# Fitting a minibinder to a Ras-GEF domain

The starting design is a 69-residue minibinder with three helices: SLIERAYEELEKYANSDDPEIRRAGRMGLSMLDRFVEEYGEEEEDEEEEEELMMKFFKTMVAELYEANN

Its target is the N-terminal Ras-GEF domain of Xenopus tropicalis Ras-GEF domain-containing family member 1A: QDGSLVSGSLEVLIERLVPTLDYYPDKTYIFTFLLSARIFIHPYEILAKVGQMCIKQKQQLESGSEADKAKLKSFAAKIIQLLREWTETFPFDFQDERARKEMKEIAQRITQCDEENGTIKKSISQMTQNVL

The two are predicted to dock like this:
């Protein structure tokens, strides 16, 4: 049979790329997964999946009975850090406009917050510069 | 083909100025050579190639991860 089992296996590997409140993937995994995956999957497709998983995590944190704004900011910072590391190590993945669009959408939706967070804004600007 | 694309990408890595990427590319090329020698002699069907390369991908991720830990 087919793509559902293969897709599920690949989806598990992508899940290990995505931070959660208690988890940030180690740098070795980020490097080895992203280096290998582009042979089979366009970066924009990985980014789209990462975005879906990020939004689910954010929604779970927001609906928790003891959600804390500091926790949401910590989670958002981890996602932005992942994107920054990706753009620093593999900037050529972002020559594709679709990948740049997916990255920007993730950054906007995960920070969602107002413009008060200068550190996250600077990280987003650096990500953009890395791919110009 | 997927095999040709994998060689192209890994050769770019092996020629990278970044020593971590360069080392991973050289290890990946060595792994791909072994993989092609073991499995690639007669299977030219596109479906078989795709399954083979997915297996290579999973192996490469695991081995590169262990080498850096």
């Amino acid at each position: 049979q087919d793509g559902s089992l293969v897709s599920g296996s690949l989806e598990v590997l992508i899940e290990r790329l995505v931070p959660t409140l208690d988890y940030y993937p180690d740098k070795t995994y980020i490097f080895t997964f992203l280096l290998s995956a582009r042979i089979f999957i366009h970066p924009y497709e990985i980014l789209a999946k990462v975005g879906q998983m990020c939004i689910k995590q954010k929604q779970q944190l927001e609906s928790g009975s003891e959600a804390d704004k500091a926790k949401l900011k910590s989670f958002a910072a981890k996602i932005i850090q992942l994107l920054r590391e990706w753009t620093e190590t593999f900037p050529f993945d972002f020559q594709d406009e679709r990948a740049r669009k997916e990255m920007k959408e993730i950054a906007q939706r995960i920070t969602q917050c107002d413009e008060e967070n200068g550190t996250i804004k600077k990280s987003i600007s650096q990500m953009t510069q890395n791919v110009l | 083909s997927l095999i040709e694309r994998a060689y192209e990408e890994l050769e770019k890595y092996a020629n990278s100025d970044d020593p971590e990427i360069r080392r991973a590319g050289r290890m990946g090329l060595s792994m791909l050579d072994r993989f092609v020698e073991e499995y690639g002699e007669e299977e030219e069907d596109e479906e078989e190639e795709e399954e083979l390369m997915m297996k290579f991908f999973k192996t490469m991720v695991a081995e590169l991860y262990e080498a850096n830990n």

All structures and binding effects here are computed, with nothing measured experimentally.

Binder helix 1 lies against target L35, R38 and I39, and helix 2 meets target F31. Helix 3 follows the target from D26 to F40, also reaching S9 and L10. Below, replaced residues always belong to the binder and their contact partners to the target. The baseline is the best design so far.

## Mutant 1

Problem: I21 in helix 2 touches F31, and K58 in helix 3 hydrogen-bonds to S9. How does I21->A with K58->L compare with the baseline?

Solution: Its predicted affinity falls short. No reliable binding arrangement emerges, and neither replacement can be blamed alone.

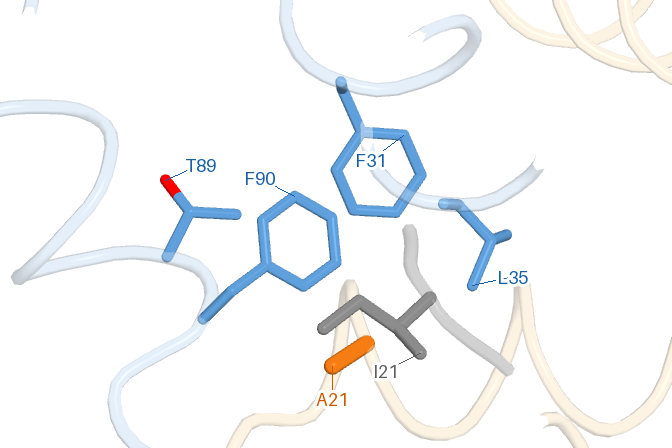
I21->A near target F31 and L35, with the old side chain gray, the new orange and target residues blue. Here and below, any dashes link polar atoms that lie close in one sampled model; the description keeps to bonds found in a majority of the models.

## Mutant 2

Problem: Y13 in helix 1 hydrogen-bonds to R38 and the L35 backbone. In helix 3, M60 meets S36 and V61 grazes the target. Are Y13->N, M60->I and V61->I together a gain or a loss?

Solution: A predicted loss. The binder's placement is uncertain, leaving the cause open.

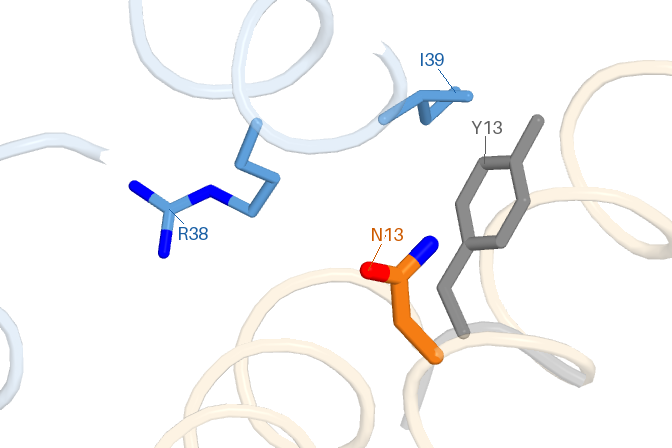
Y13->N near target R38 and I39, with the old binder overlaid on the new pose.

## Mutant 3

Problem: I21->M and K58->N alter the contacts with F31 and S9. Is binding tightened or loosened?

Solution: Probably loosened, by the look of the prediction, which offers no dependable structure to explain why.

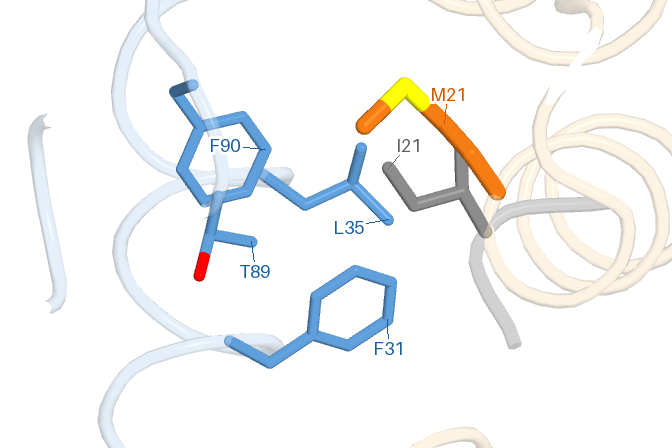
I21->M near target F31, L35, T89 and F90.

## Mutant 4

Problem: I21 touches F31. In helix 3, F57 nestles among L10, F33, S36, A37 and F40, while Y65 hydrogen-bonds to D26. Which way does binding move with I21->W, F57->W and Y65->K?

Solution: Downward, as computed, with the pose unresolved. The tryptophans may crowd the interface, or the tyrosine may be missed.

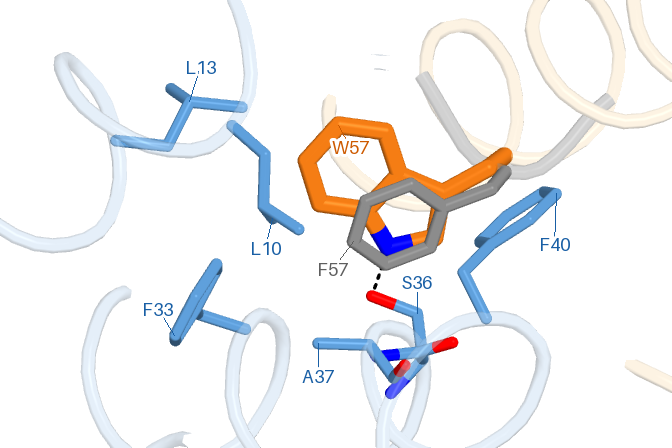
F57->W near target L10, F33, S36 and F40.

## Mutant 5

Problem: Y13->E removes the ring that meets L35 and R38. Gain, loss or wash?

Solution: A predicted wash, so it is not kept. Glutamate still reaches L35 and forms a salt bridge with R38, perhaps offsetting the lost backbone hydrogen bond.

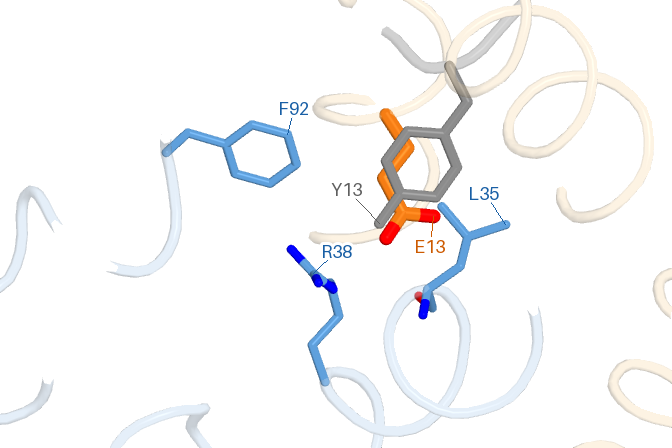
Y13->E near target L35, R38 and F92.

## Mutant 6

Problem: A6 in helix 1 rests against I39. Would A6->H bind any differently?

Solution: Yes, more weakly in the prediction, and without a trustworthy pose. A space that suits a methyl group may be too tight for a ring.

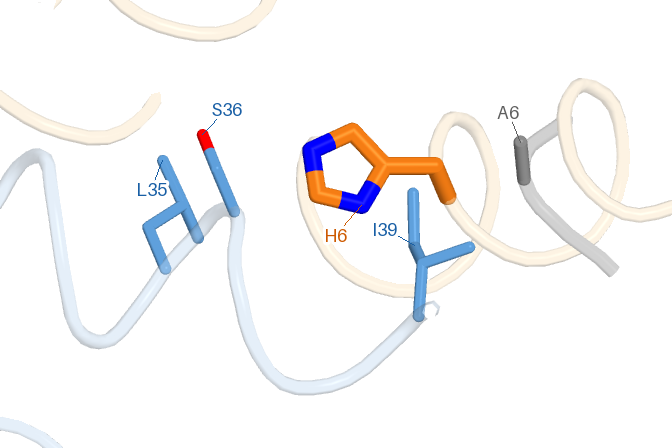
A6->H near target L35, S36 and I39.

## Mutant 7

Problem: I21->Q makes a side chain touching F31 polar. How does it compare with the baseline?

Solution: Predicted affinity matches closely, and the baseline stays. Glutamine meets F90 and F92 and hydrogen-bonds to the T89 backbone. Binder Y13 and K58 lose their hydrogen bonds to L35 and S9, possibly cancelling any benefit.

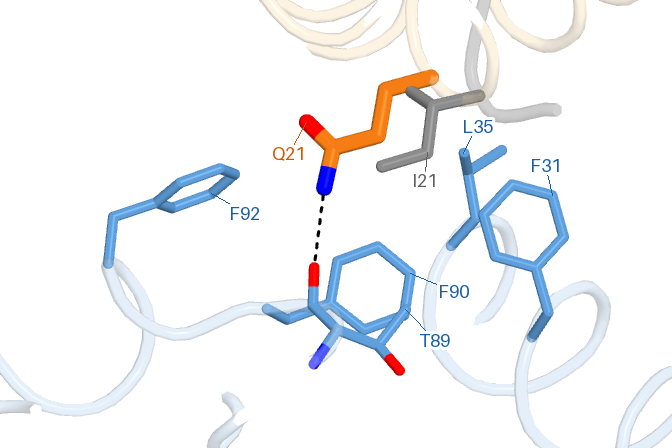
I21->Q near target F31, T89, F90 and F92.

## Mutant 8

Problem: E9 in helix 1 skims R38 and I39, A24 in helix 2 touches F31, and Y65 engages D26, T28 and Y29. Are E9->W, A24->V and Y65->T a gain or a loss?

Solution: A predicted gain, and all three are kept. W9 lies against R38, I39 and F92, V24 reaches L35, and T65 retains Y29 but loses D26. Added nonpolar contact may outweigh the lost hydrogen bond, though no replacement earns individual credit.

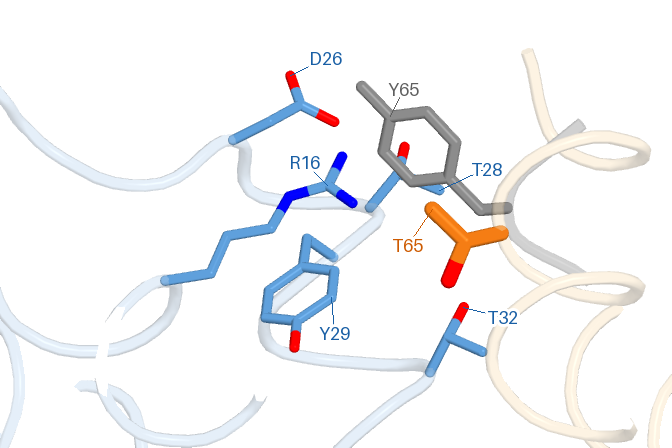
Y65->T near target D26, T28, Y29 and T32.

## Mutant 9

Problem: F57 now touches F33, S36, A37 and F40. Does F57->D tighten or loosen binding?

Solution: It loosens predicted binding greatly, leaving no credible pose. Burying a charge in this largely nonpolar patch is probably costly.

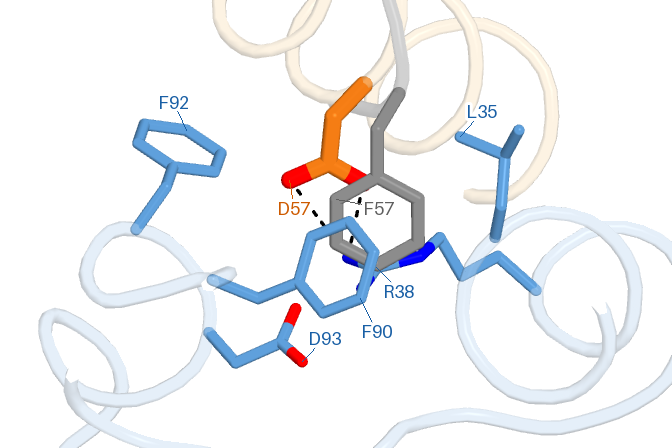
F57->D with target L35, R38, F90 and F92, the old binder overlaid on the new pose.

## Mutant 10

Problem: V61 only brushes Y29, T32, F33 and S36. Which way does binding move with V61->I alone?

Solution: Upward in the prediction, giving a new baseline. Isoleucine settles against Y29 and T32, its extra carbon plausibly filling a gap. Mutant 2 included this replacement, so its companions there may have masked a benefit.

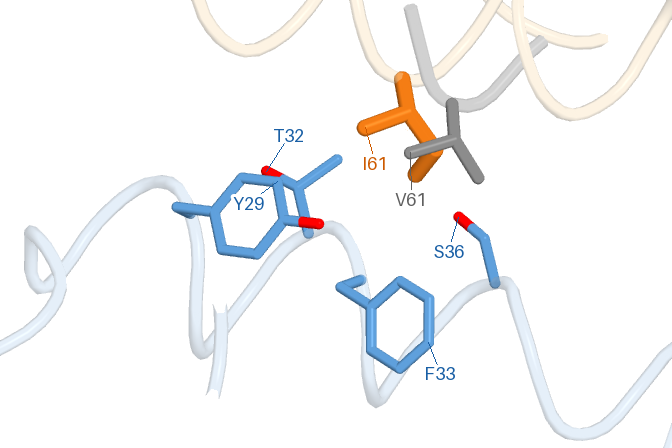
V61->I near target Y29, T32, F33 and S36.

## Mutant 11

Problem: F57->L removes a ring contacting L10, L13, F33, S36, A37 and F40. Gain, loss or wash?

Solution: A computed gain, carried forward. Leucine keeps only S36, A37 and F40, but binder A6 and M54 now reach F40, and Y13 reaches I39. A smaller hydrophobic side chain may let its neighbours seat better.

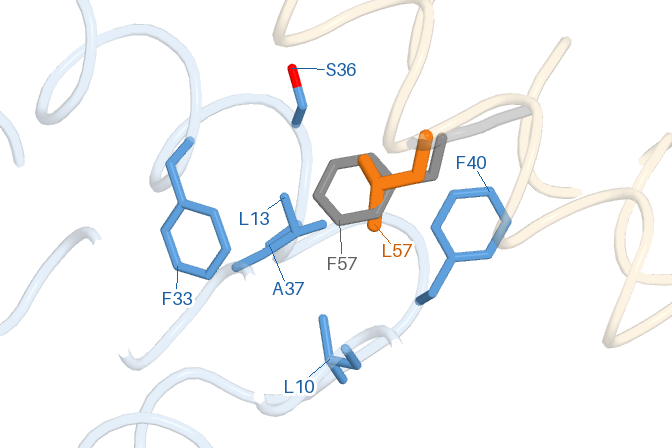
F57->L near target F33, S36, A37 and F40.

## Mutant 12

Problem: W9 touches R38 and I39, while Y13 meets L35 and I39. Would W9->E with Y13->D bind any differently?

Solution: Yes, far more weakly, as modelled. The pose is uncertain, but trading both rings for acids may strip nonpolar cover from this patch.

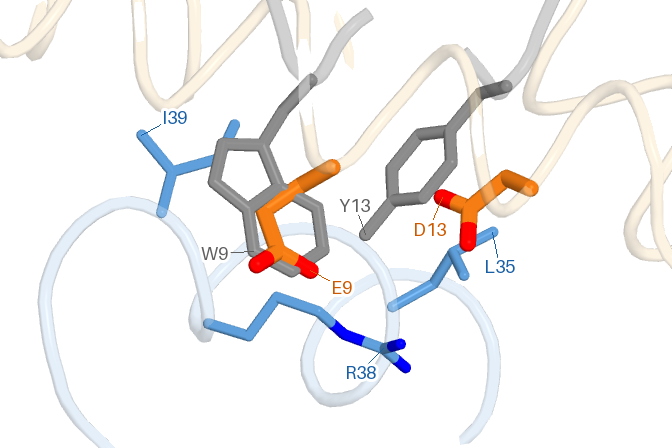
W9->E and Y13->D near target L35, R38 and I39.

## Mutant 13

Problem: Y13->D alone removes the ring and its hydrogen bond to the L35 backbone. How does it compare with the baseline?

Solution: Predicted affinity falls far short, with no settled pose. Glutamate is tolerated here in the starting design, so aspartate's shorter reach seems a likelier cause than charge alone.

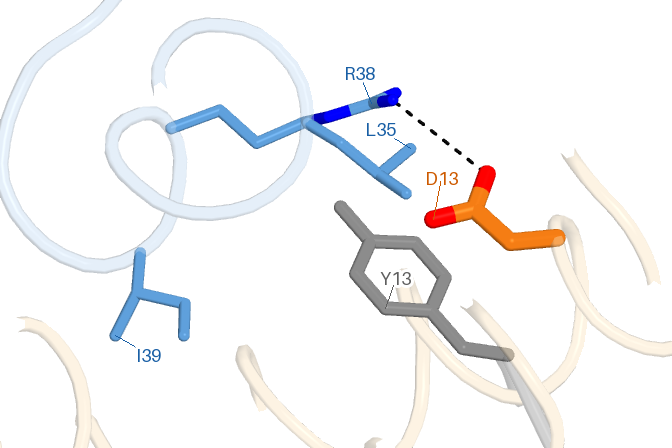
Y13->D near target L35, R38 and I39.

## Mutant 14

Problem: A6 in helix 1 and M53 in helix 3 both touch F40. Is A6->I with M53->L a gain or a loss?

Solution: A large predicted loss, with the placement unclear. Crowding at position 6 would fit the histidine result, though M53->L may contribute.

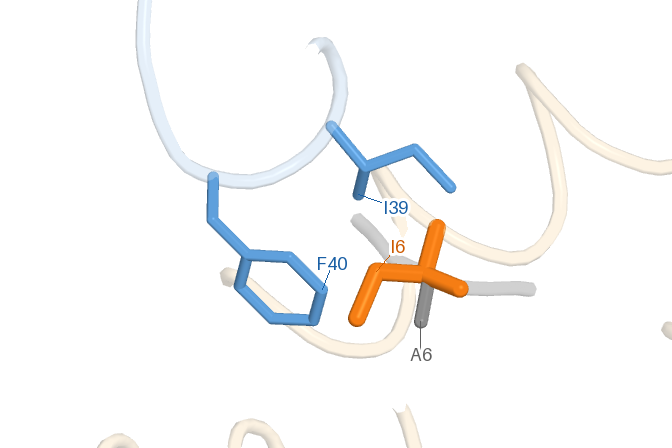
A6->I near target I39 and F40.

## Mutant 15

Problem: W9 and Y13 cover L35, R38 and I39, while L64 in helix 3 meets T32. With W9->L, Y13->N and L64->A, is binding tightened or loosened?

Solution: Greatly loosened, the prediction suggests. L9 and A64 keep their predecessors' partners. N13 still touches L35 but loses I39 and the backbone hydrogen bond, making it a suspect.

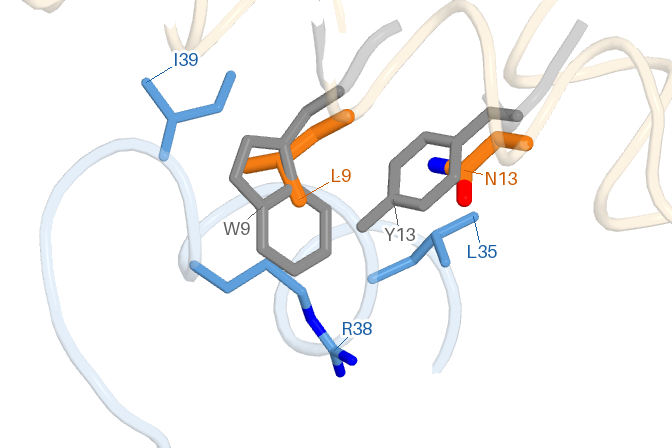
W9->L and Y13->N near target L35, R38 and I39.

## Mutant 16

Problem: L64->A alone shortens the side chain against T32. Which way does binding move?

Solution: Upward, as computed, and the replacement is kept. Alanine still touches T32, so the contacts do not explain the gain.

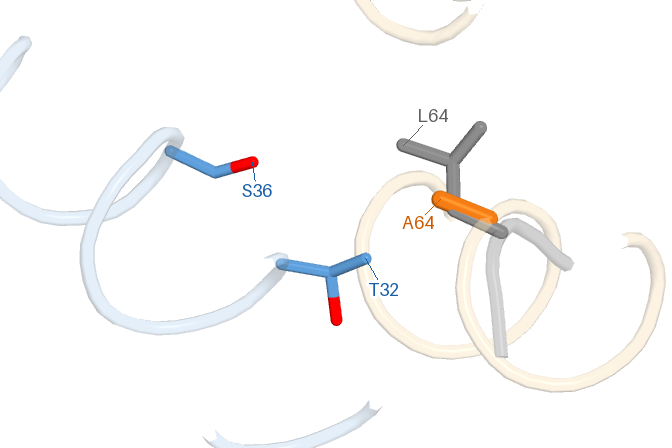
L64->A near target T32 and S36.

## Mutant 17

Problem: W9 rests on R38 and I39, while T65 touches Y29 and hydrogen-bonds to T32. W9->L with T65->Y: gain, loss or wash?

Solution: A slight predicted gain, and both are kept. L9 holds the same partners, Y65 recovers T28 and its hydrogen bond to D26, and binder R5 again bonds to the R38 backbone. These restored bonds may help, though the replacements' effects cannot be separated. The result adds to the suspicion of Y13->N in mutant 15.

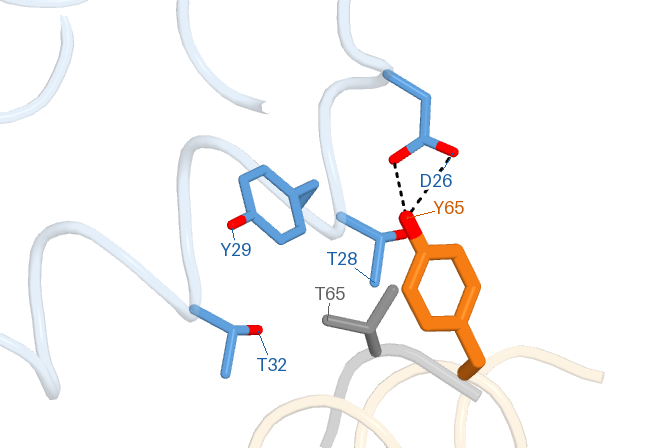
T65->Y near target D26, T28, Y29 and T32.

## What this target wants

The best design is mutant 17: SLIERAYELLEKYANSDDPEIRRVGRMGLSMLDRFVEEYGEEEEDEEEEEELMMKFLKTMIAEAYEANN

It carries E9->L, A24->V, F57->L, V61->I and L64->A. It is predicted to bind far better than the start, with moderate confidence in its modelled interface.

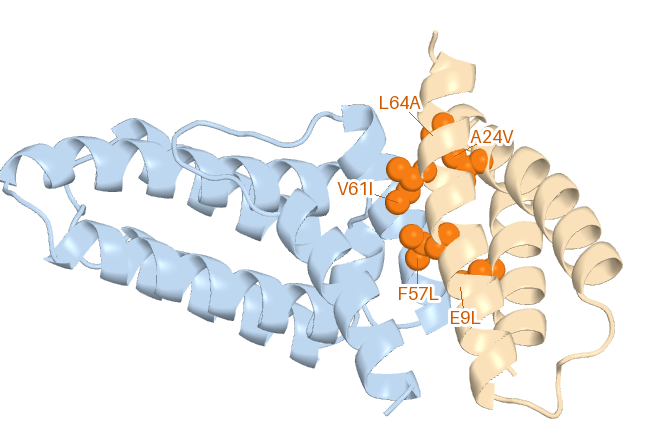
The final complex, with the target pale blue, the binder pale orange and side chains that differ from the start as orange spheres.

The predictions favor a closely fitted nonpolar face. On binder helix 3, that means leucine at 57 against target S36 and F40, isoleucine at 61 against Y29 and F33, and alanine at 64 beside T32. Hydrophobic residues at binder 9 and 24, covering target I39 and L35, also appear favorable, as does tyrosine at 65 bonding to D26, though these are tested only in combinations.

At binder 13, the predictions favor enough length to reach target L35 and make a polar contact, as tyrosine does. They disfavor aspartate at 13 or 57, probably asparagine at 13, and bulk at 6. Fit appears to matter more than size, since predicted binding improves with a larger side chain at 61 but smaller ones at 57 and 64.